# An antibody Fv against a Streptomyces acyl carrier protein

The target was an acyl carrier protein from Streptomyces, possibly one domain of a larger protein. Its site combined short helical stretches with the adjoining loops, and the binder was an antibody Fv.

Target sequence: MASDREELLTQLTEFVQERLLSEPDPQGLAPDTPLLEWGILTSMNTAQLLTYIRDELGTNIPPTELTGTNFQNLDSITDLVLTLR

Starting design: VH: DVQLQESGPSLVKPSQTLSLTCSVTGDSITSDVWSWIRKFPGNRLEYMGYVRPSGNTIYNPSLKSRISITRDTSKNQYYLDLNSVTTEDTATYYCANLVKDYWGQGTLVTVSA VL: DIVLTQSPATLSVTPGNSVSLSCRASQSITDALHWYQQKSHESPRLLIKYASELLSGIPSRFSGSGSGTDFTLSINSVETEDFGMYFCQQGSDVLRTFGGGTKLEIK

The predicted pose of the binder on its target:
């Protein structure tokens, strides 16, 4: 039951940590790490994330949902993807 | 009750290094991002750079290799070093946490011969 | 770099009138635009984050709107305590930048 959200969060965390970051963070990413405020997620690499979510996770995020609130952390992104499924 | 306080010289000669300290009380400098921002005499603000909880730093490219932001987590302080200053570096320097809207009072640093 | 252009540079207003301050971004920053106020001899103060989210303790006469590249800070019925500098700041990119500021002054 919670495993669907947990699996999605894990997939998104791994993508951001391993495929978007050019340097690993030794502390790792927490679900509430402020991705935008800490400069981890930027306008340029958000496009890569959207491509991953569409192509690998099967969800197309409409442009109206591309907000700082929705993309502020991994929890917010996970919840947005779940809502759109 | 978070307080940030800048300290350091108010007068620096050209070509020297400007060094400032931000002392933080009431919050941990390893739990968030901490910034240096300066305000020029014409009221323009410049975001100089910040340090992440990991210790990684991001610097404004306009300051290139002149800027260094470091910290001492045991003292809960972080620092600004700006090398090779000119009179154009005269400004009020702020330490800040923009996530939580914490600012120091600011310290005016004049660069003059 | 993302450049933020604020206009006008100076805005003179009689207290009680309403004003709008503009901030334009050189590329889309979605809603990652924040507004600061700085009065003389004070540190900056955050008024609005994410274009329209008014912070606790900020008077309701302040409001923000916009997304993408065009953003507006509105002050309905300006009070004497509102005079000072207003800055926009983008938080969309790893390098954060401020706009040039708008000075709000008494007419």
């Amino acid at each position: 039951m919670a495993s669907d959200r947990e699996e999605l969060l894990t997939q998104l965390t791994e993508f951001v940590q391993e495929r978007l970051l050019s340097e690993p963070d030794p502390q790792g990413l927490a679900p509430d790490t402020p991705l935008l405020e800490w400069g981890i997620l930027t306008s340029m690499n958000t496009a890569q994330l959207l491509t991953y979510i569409r192509d690998e996770l099967g969800t197309n995020i409409p442009p109206t949902e591309l907000t700082g609130t929705n993309f502020q952390n991994l929890d917010s992104i996970t919840d947005l993807v779940l809502t759109l499924r | 009750d978070v307080q940030l306080q800048e300290s350091g010289p108010s007068l620096v000669k050209p070509s020297q290094t400007l060094s400032l300290t931000c002392s933080v009380t009431g919050d941990s400098i390893t739990s968030d991002v901490w910034s240096w921002i300066r305000k020029f005499p014409g009221n323009r603000l410049e975001y100089m750079g910040y340090v992440r909880p990991s210790g990684n730093t991001i610097y404004n490219p306009s300051l290139k290799s002149r800027i260094s932001i470091t910290r001492d987590t045991s003292k809960n302080q972080y620092y600004l070093d700006l090398n090779s200053v000119t009179t154009e570096d005269t400004a009020t320097y702020y330490c800040a946490n923009l996530v939580k809207d914490y600012w120091g009072q600011g310290t005016l640093v004049t660069v003059s011969a | 770099d993302i450049v933020l252009t604020q206009s006008p540079a100076t805005l003179s207003v009689t207290p009680g009138n309403s004003v709008s301050l503009s901030c334009r971004a050189s590329q889309s920053i979605t809603d990652a635009l924040h507004w600061y106020q700085q009065k003389s001899h004070e540190s900056p103060r955050l008024l609005i984050k994410y274009a329209s989210e008014l912070l606790s303790g900020i008077p309701s006469r302040f409001s923000g709107s916009g997304s993408g590249t065009d953003f507006t800070l509105s002050i309905n019925s300006v009070e004497t305590e509102d005079f000072g500098m207003y800055f926009c700041q983008q938080g969309s990119d790893v390098l954060r930048t401020f706009g040039g500021g708008t000075k709000l002054e008494i007419k």

Residues are numbered sequentially along each chain, not by an antibody scheme. Those labeled heavy or light belong to the binder. No binding measurements enter this account, and every structure and effect is a prediction.

At the start, the heavy chain gathered around target Trp38 and reached Glu37 and Gly39, while the light chain met Glu37, Gly39, Ser43, Thr67 and Gly68. Each variant was made from the working design, the best one so far, and compared with it.

## The loops around target Glu37, Trp38 and Gly39

The first variant combined heavy S54N with light D93I. Heavy Ser54 in CDR-H2 only grazed target Asp25, as light Asp93 in CDR-L3 did Thr42. Relative to the working design, the pair weakened the predicted association. No reliable pose emerged, and such faint original contacts did not explain the loss.

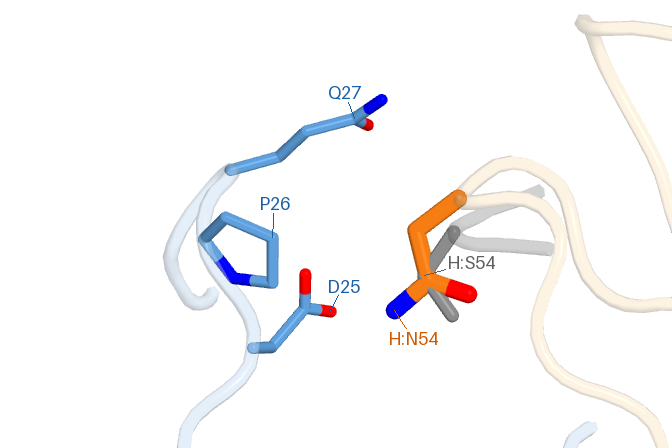
Heavy S54N laid onto the earlier pose near target Asp25, Pro26 and Gln27, with the old side chain gray, the new one orange and target residues blue. Throughout, dashed lines are the polar contacts of just the one model drawn; the text counts only contacts that most of the models share.

Light Y50F/R96T changed Tyr50 in CDR-L2, which rested on target Gly68, and Arg96 in CDR-L3, which hydrogen-bonded to the Glu37 backbone. One would expect this variant to bind more weakly than the working design. Its placement was uncertain. Threonine is probably too short to make the arginine's bond, though the missing tyrosine hydroxyl may also have mattered.

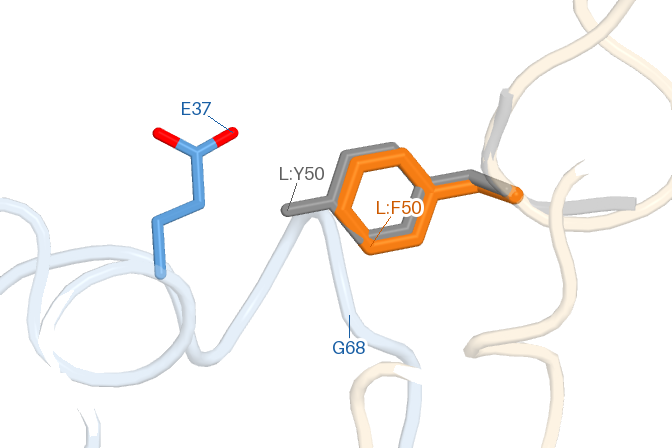
Light Y50F laid onto the earlier pose, beside target Glu37 and Gly68.

Heavy V33P/S54G came with light S92G/D93N. Heavy Val33 lay against target Trp38 and light Ser92 shared a backbone hydrogen bond with Ser43, while heavy Ser54 and light Asp93 were peripheral. The set was expected to lower affinity, and it gave no dependable pose. Proline and glycine change backbone preferences, so the loops may have lost their fit.

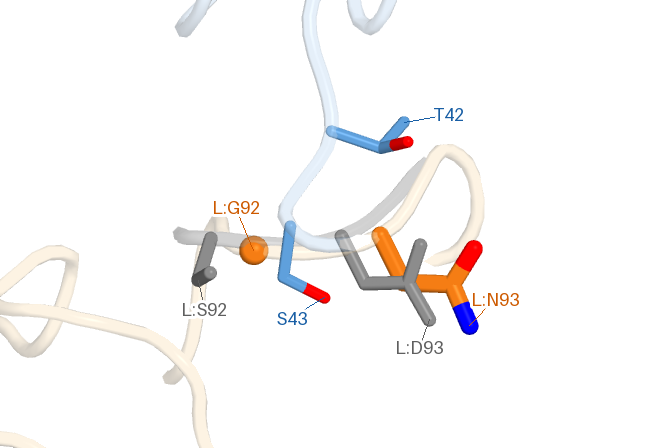
Light S92G/D93N beside target Thr42 and Ser43.

In heavy S31G/V99F, the outgoing Ser31 brushed target Trp38, and Val99 in CDR-H3 sat against Glu37. These replacements weakened the modelled association. The complex could not be placed with confidence, so a looser CDR-H1 and a bulkier CDR-H3 both remained possible causes.

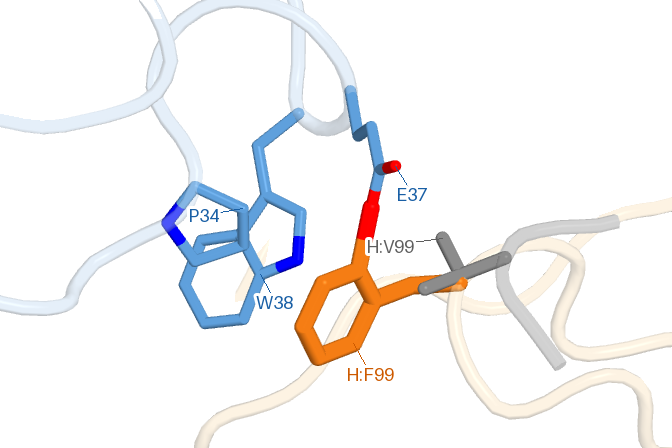
Heavy V99F near target Pro34, Glu37 and Trp38.

Heavy S54G alone removed the side chain that skimmed target Asp25. One would expect this variant to bind about as tightly as the working design, and it was not adopted. Gly54 made no lasting target contact, which suggested that the serine had contributed little.

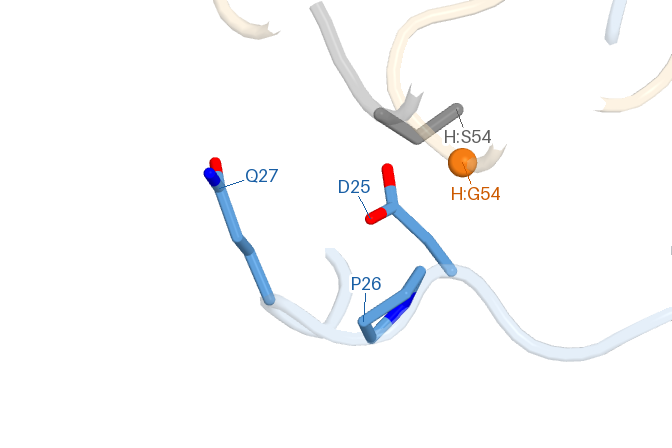
Heavy S54G near target Asp25, Pro26 and Gln27.

Heavy V33A/Y50L/R52G/V99L altered much of the heavy chain's face. Val33 contacted target Trp38, Tyr50 lightly touched Trp38 and Gly39, Arg52 hydrogen-bonded to the backbone of both, and Val99 met Glu37. The combination was expected to reduce affinity. No credible pose was found. Smaller side chains around Trp38 plausibly gave up both packing and hydrogen bonds, but no single replacement could be blamed.

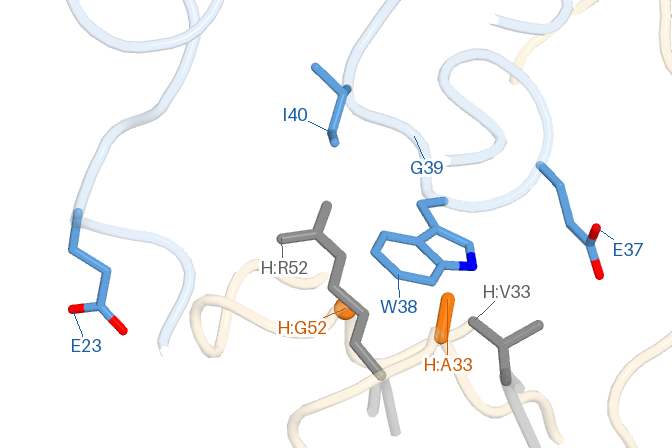
Heavy V33A/R52G with target Glu23, Glu37, Trp38, Gly39 and Ile40.

## CDR-L1, CDR-L2 and the heavy-chain loops

Light A32L enlarged a CDR-L1 alanine that had no consistent contact with the target. Relative to the working design, it greatly strengthened the predicted association. Leu32 packed against target Leu36, probably because its longer nonpolar side chain covered a hydrophobic surface that alanine could not reach. This variant became the working design.

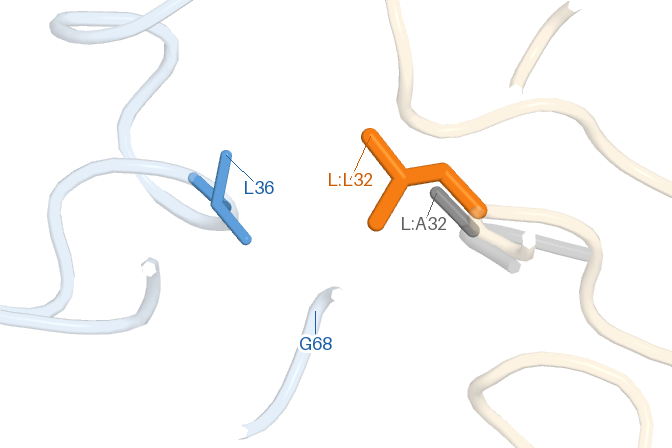
Light A32L beside target Leu36 and Gly68.

Heavy V33W/P53Q/V99Y was paired with light V94Y. Heavy Val33 and Pro53 flanked target Trp38, and the Pro53 backbone now also hydrogen-bonded to Gln27. Heavy Val99 met Glu37, and light Val94 lay on Gly39. One would expect this variant to bind far more weakly. Its pose was unresolved. Every replacement added bulk, and together they may have crowded the site.

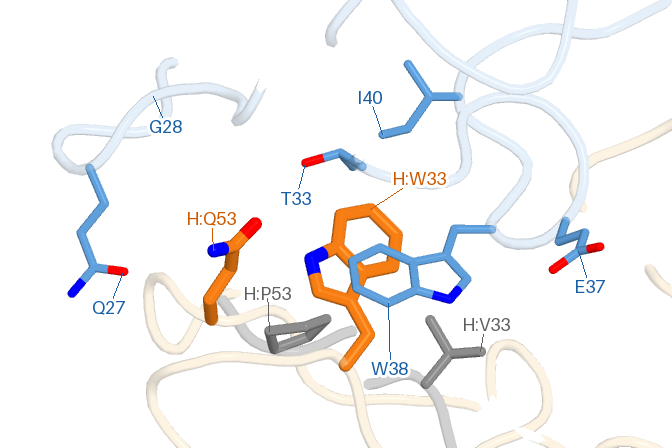
Heavy V33W/P53Q with target Gln27, Glu37, Trp38 and their neighbors.

Heavy V99Y next came with light Y50W, changing the valine against target Glu37 and the tyrosine against Gly68. The pair was expected to raise affinity. Heavy Tyr99 still packed on Glu37, while light Trp50 spread from Gly68 onto Thr69 and Gln72. The broader indole ring was a plausible source of the gain, although neither replacement was tested alone. Both entered the working design.

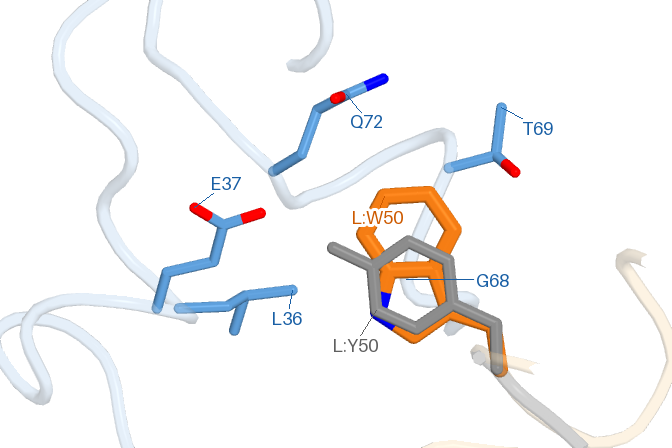
Light Y50W with target Leu36, Glu37, Gly68, Thr69 and Gln72.

## The Ser43 and Glu23 edges and the loops between

Light S92D/D93T changed the serine whose backbone bonded to target Ser43 and the aspartate that grazed Thr42. Relative to the working design, it weakened the computed association. Asp92 kept the backbone bond and added hydrogen bonding and packing with Ser43, while Thr93 remained marginal. Elsewhere, heavy Arg52 lost a salt bridge to target Glu23 that was present in the working design, which may have offset the local gains.

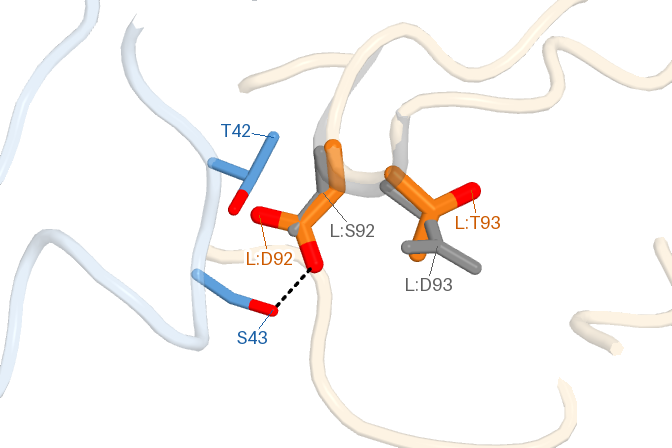
Light S92D/D93T beside target Thr42 and Ser43.

Heavy D32G/S54T was combined with light D31E/L32V. Heavy Asp32 hydrogen-bonded to target Trp38, and heavy Ser54 now brushed Glu23. Light Asp31 rested on Thr67 and bonded to the Gly68 backbone, and light Leu32 covered Leu36. One would expect much weaker binding from this variant. No trustworthy pose remained. Glycine could not keep a side-chain hydrogen bond and valine might fall short of Leu36, so both chains may have lost support.

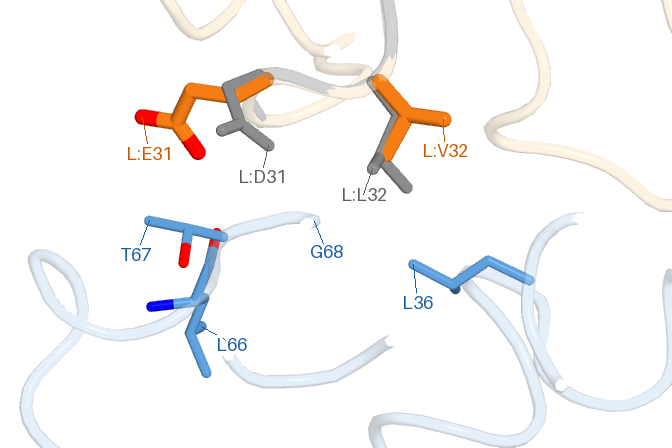
Light D31E/L32V laid onto the earlier pose, near target Leu36, Leu66, Thr67 and Gly68.

Light S92D was then made alone, at the serine paired with the target Ser43 backbone. It was expected to lower affinity. Asp92 again kept that bond and added hydrogen bonding and packing, so the contacts did not explain the result. One possibility was the cost of partly burying a carboxylate next to an acidic target. The aspartate was enough for a predicted loss without D93T.

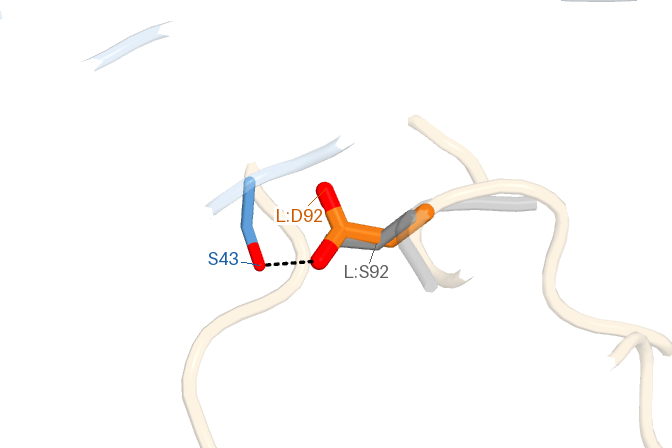
Light S92D beside target Ser43.

Heavy D32I/Y50L/N56Y came with light D31S. Heavy Asp32 bonded to target Trp38, heavy Tyr50 skimmed Trp38 and Gly39, and heavy Asn56 both bonded to and packed on Glu23. Light Asp31 held Thr67 and Gly68. The set sharply weakened the predicted association and left the pose undefined. Disturbing polar contacts across the site was a likely cause, though their shares could not be separated.

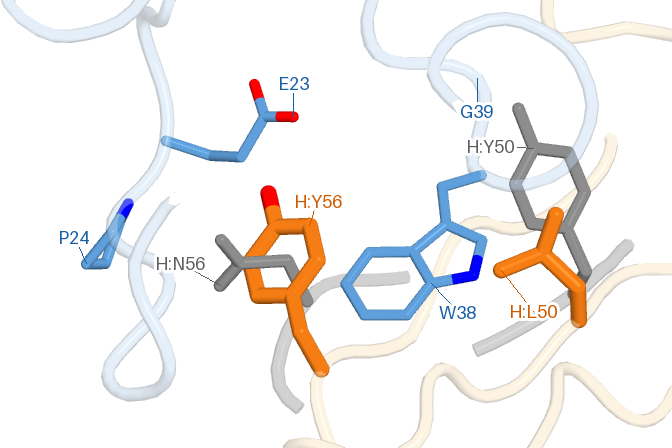
Heavy Y50L/N56Y with target Glu23, Pro24, Trp38 and Gly39.

Heavy N56H alone replaced the CDR-H2 asparagine that bonded to and lay against target Glu23. One would expect this variant to bind about as tightly as the working design, which was retained. His56 kept the packing without the hydrogen bond, suggesting that this bond was worth little or that the ring made up for it.

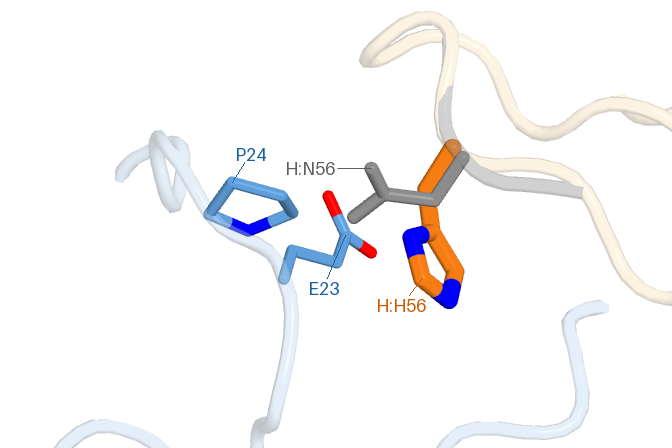
Heavy N56H beside target Glu23 and Pro24.

## The center of the site, from Leu36 to Gly39

Heavy R52Y was joined by light S92H/V94L/R96K. Heavy Arg52 formed the salt bridge with target Glu23 and bonded to the Trp38 and Gly39 backbone. Light Ser92 paired with Ser43, light Val94 now only brushed Gly39 and Thr42, and light Arg96 bonded to the Leu36 and Glu37 backbone. The combination was expected to lower affinity severely. No convincing pose was obtained. Neither tyrosine nor lysine reproduces arginine's spread of hydrogen-bond donors, which may have been part of the loss.

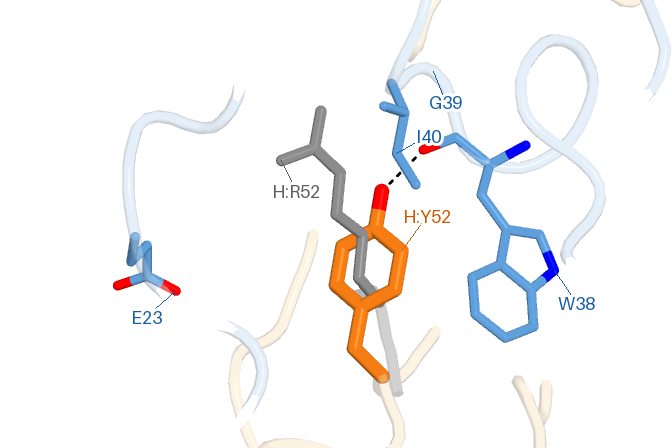
Heavy R52Y with target Glu23, Trp38, Gly39 and Ile40.

Heavy D32W with light R96Y put aromatic rings in place of the aspartate bonded to target Trp38 and the arginine bonded to the Leu36 and Glu37 backbone. Relative to the working design, this greatly weakened the modelled association. The binding geometry was uncertain. Bulky rings probably suited these polar contacts poorly, and either could have been responsible.

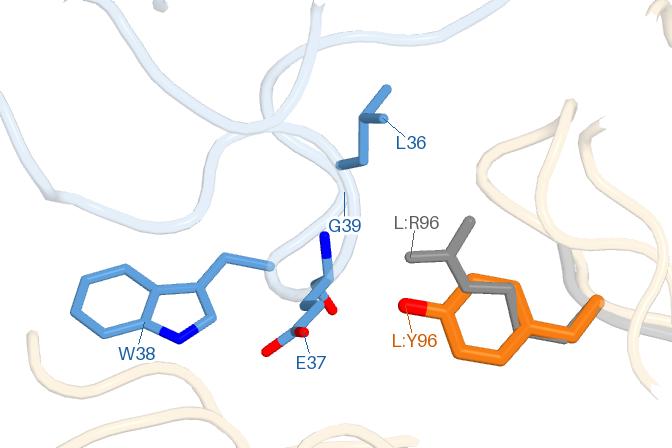
Light R96Y laid onto the earlier pose, near target Leu36, Glu37, Trp38 and Gly39.

Heavy Y99V, a return to the starting residue, came with light G91L/D93T/V94A. Heavy Tyr99 lay against target Glu37, and light Gly91 had no stable contact. Light Asp93 grazed Thr42, and light Val94 grazed Gly39 and Thr42. One would expect this variant to bind far more tightly, and it became the working design.

Light Leu91 now packed on Glu37, as did heavy Val99, while light Thr93 and Ala94 stayed peripheral. Heavy Tyr50 gained packing and a backbone hydrogen bond with Trp38, and light Lys49, a framework residue, formed a salt bridge with Glu37. Light Trp50 left Thr69 and Gln72, and light Arg96 lost its bond to Leu36. The binder seemed to have settled more closely around Glu37 and Trp38, perhaps because leucine filled a gap, but the credit belonged to the whole set.

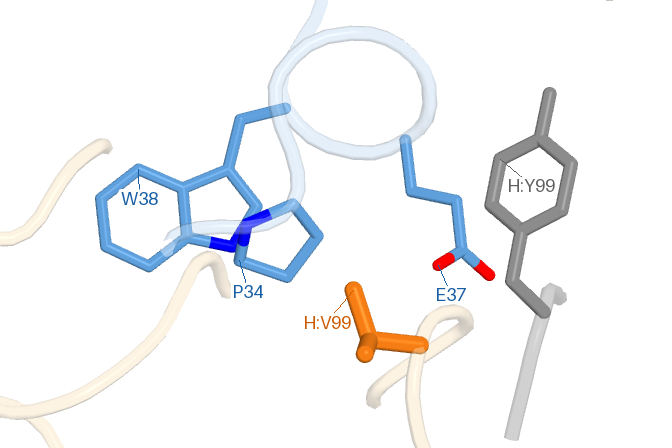
Heavy Y99V near target Pro34, Glu37 and Trp38.

Light H34R/W50L changed His34, which just reached target Glu37, and Trp50, which now covered Leu36, Glu37 and Gly68. The pair was expected to lower affinity greatly. Arg34 made a salt bridge with Glu37, and light Arg96 gained packing on Glu37 and a bond to the Leu36 backbone. However, Leu50 kept only Gly68, light Lys49 lost its salt bridge, and heavy Tyr50 lost its packing and bond with Trp38. Arginine apparently just exchanged one salt bridge for another, while leucine covered less than the indole had.

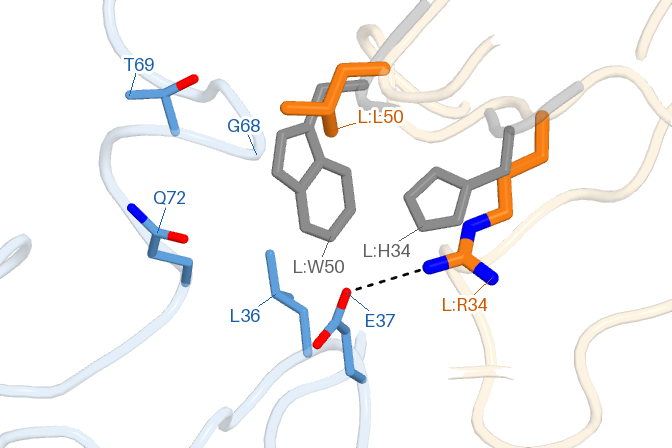
Light H34R/W50L with target Leu36, Glu37, Gly68, Thr69 and Gln72.

## The whole interface

The best design carried light A32L/Y50W/G91L/D93T/V94A with the original heavy chain. It was predicted to bind far more tightly than the start, and its interface was modelled with confidence.

Final design: VH: DVQLQESGPSLVKPSQTLSLTCSVTGDSITSDVWSWIRKFPGNRLEYMGYVRPSGNTIYNPSLKSRISITRDTSKNQYYLDLNSVTTEDTATYYCANLVKDYWGQGTLVTVSA VL: DIVLTQSPATLSVTPGNSVSLSCRASQSITDLLHWYQQKSHESPRLLIKWASELLSGIPSRFSGSGSGTDFTLSINSVETEDFGMYFCQQLSTALRTFGGGTKLEIK

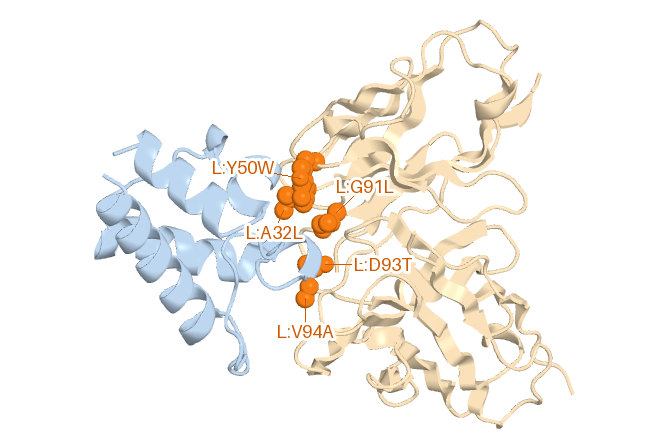
The final complex, with the target pale blue, the binder pale orange and side chains that differ from the start as orange spheres.

The predictions favored close nonpolar packing around target Leu36 and Glu37. The clearest case was leucine at light 32, the only gain isolated by a single replacement. Tryptophan at light 50 and leucine at light 91 were favored within combinations. Glu37 was best served by packing from those two residues and heavy Val99, with light Lys49 supplying the opposite charge.

Target Trp38 was held by heavy Val33, Tyr50 and Pro53, with a hydrogen bond from heavy Asp32. The nearby target backbone took hydrogen bonds from heavy Arg52 and light Arg96, while light Asp31 held Thr67 and Gly68 and light Ser92 held Ser43. Every variant that replaced heavy Asp32, Val33 or Arg52, or light Asp31 or Arg96, was predicted to bind more weakly. Those replacements always came with others, so keeping these residues is prudent rather than individually proven.

Heavy 54 tolerated glycine and heavy 56 histidine, with no predicted gain. The predictions argued against aspartate at light 92, against light H34R/W50L, and against adding bulk at several positions around Trp38 at once. They favored filling unused space beside Leu36 and Glu37 while preserving the existing hydrogen bonds to the target's backbone.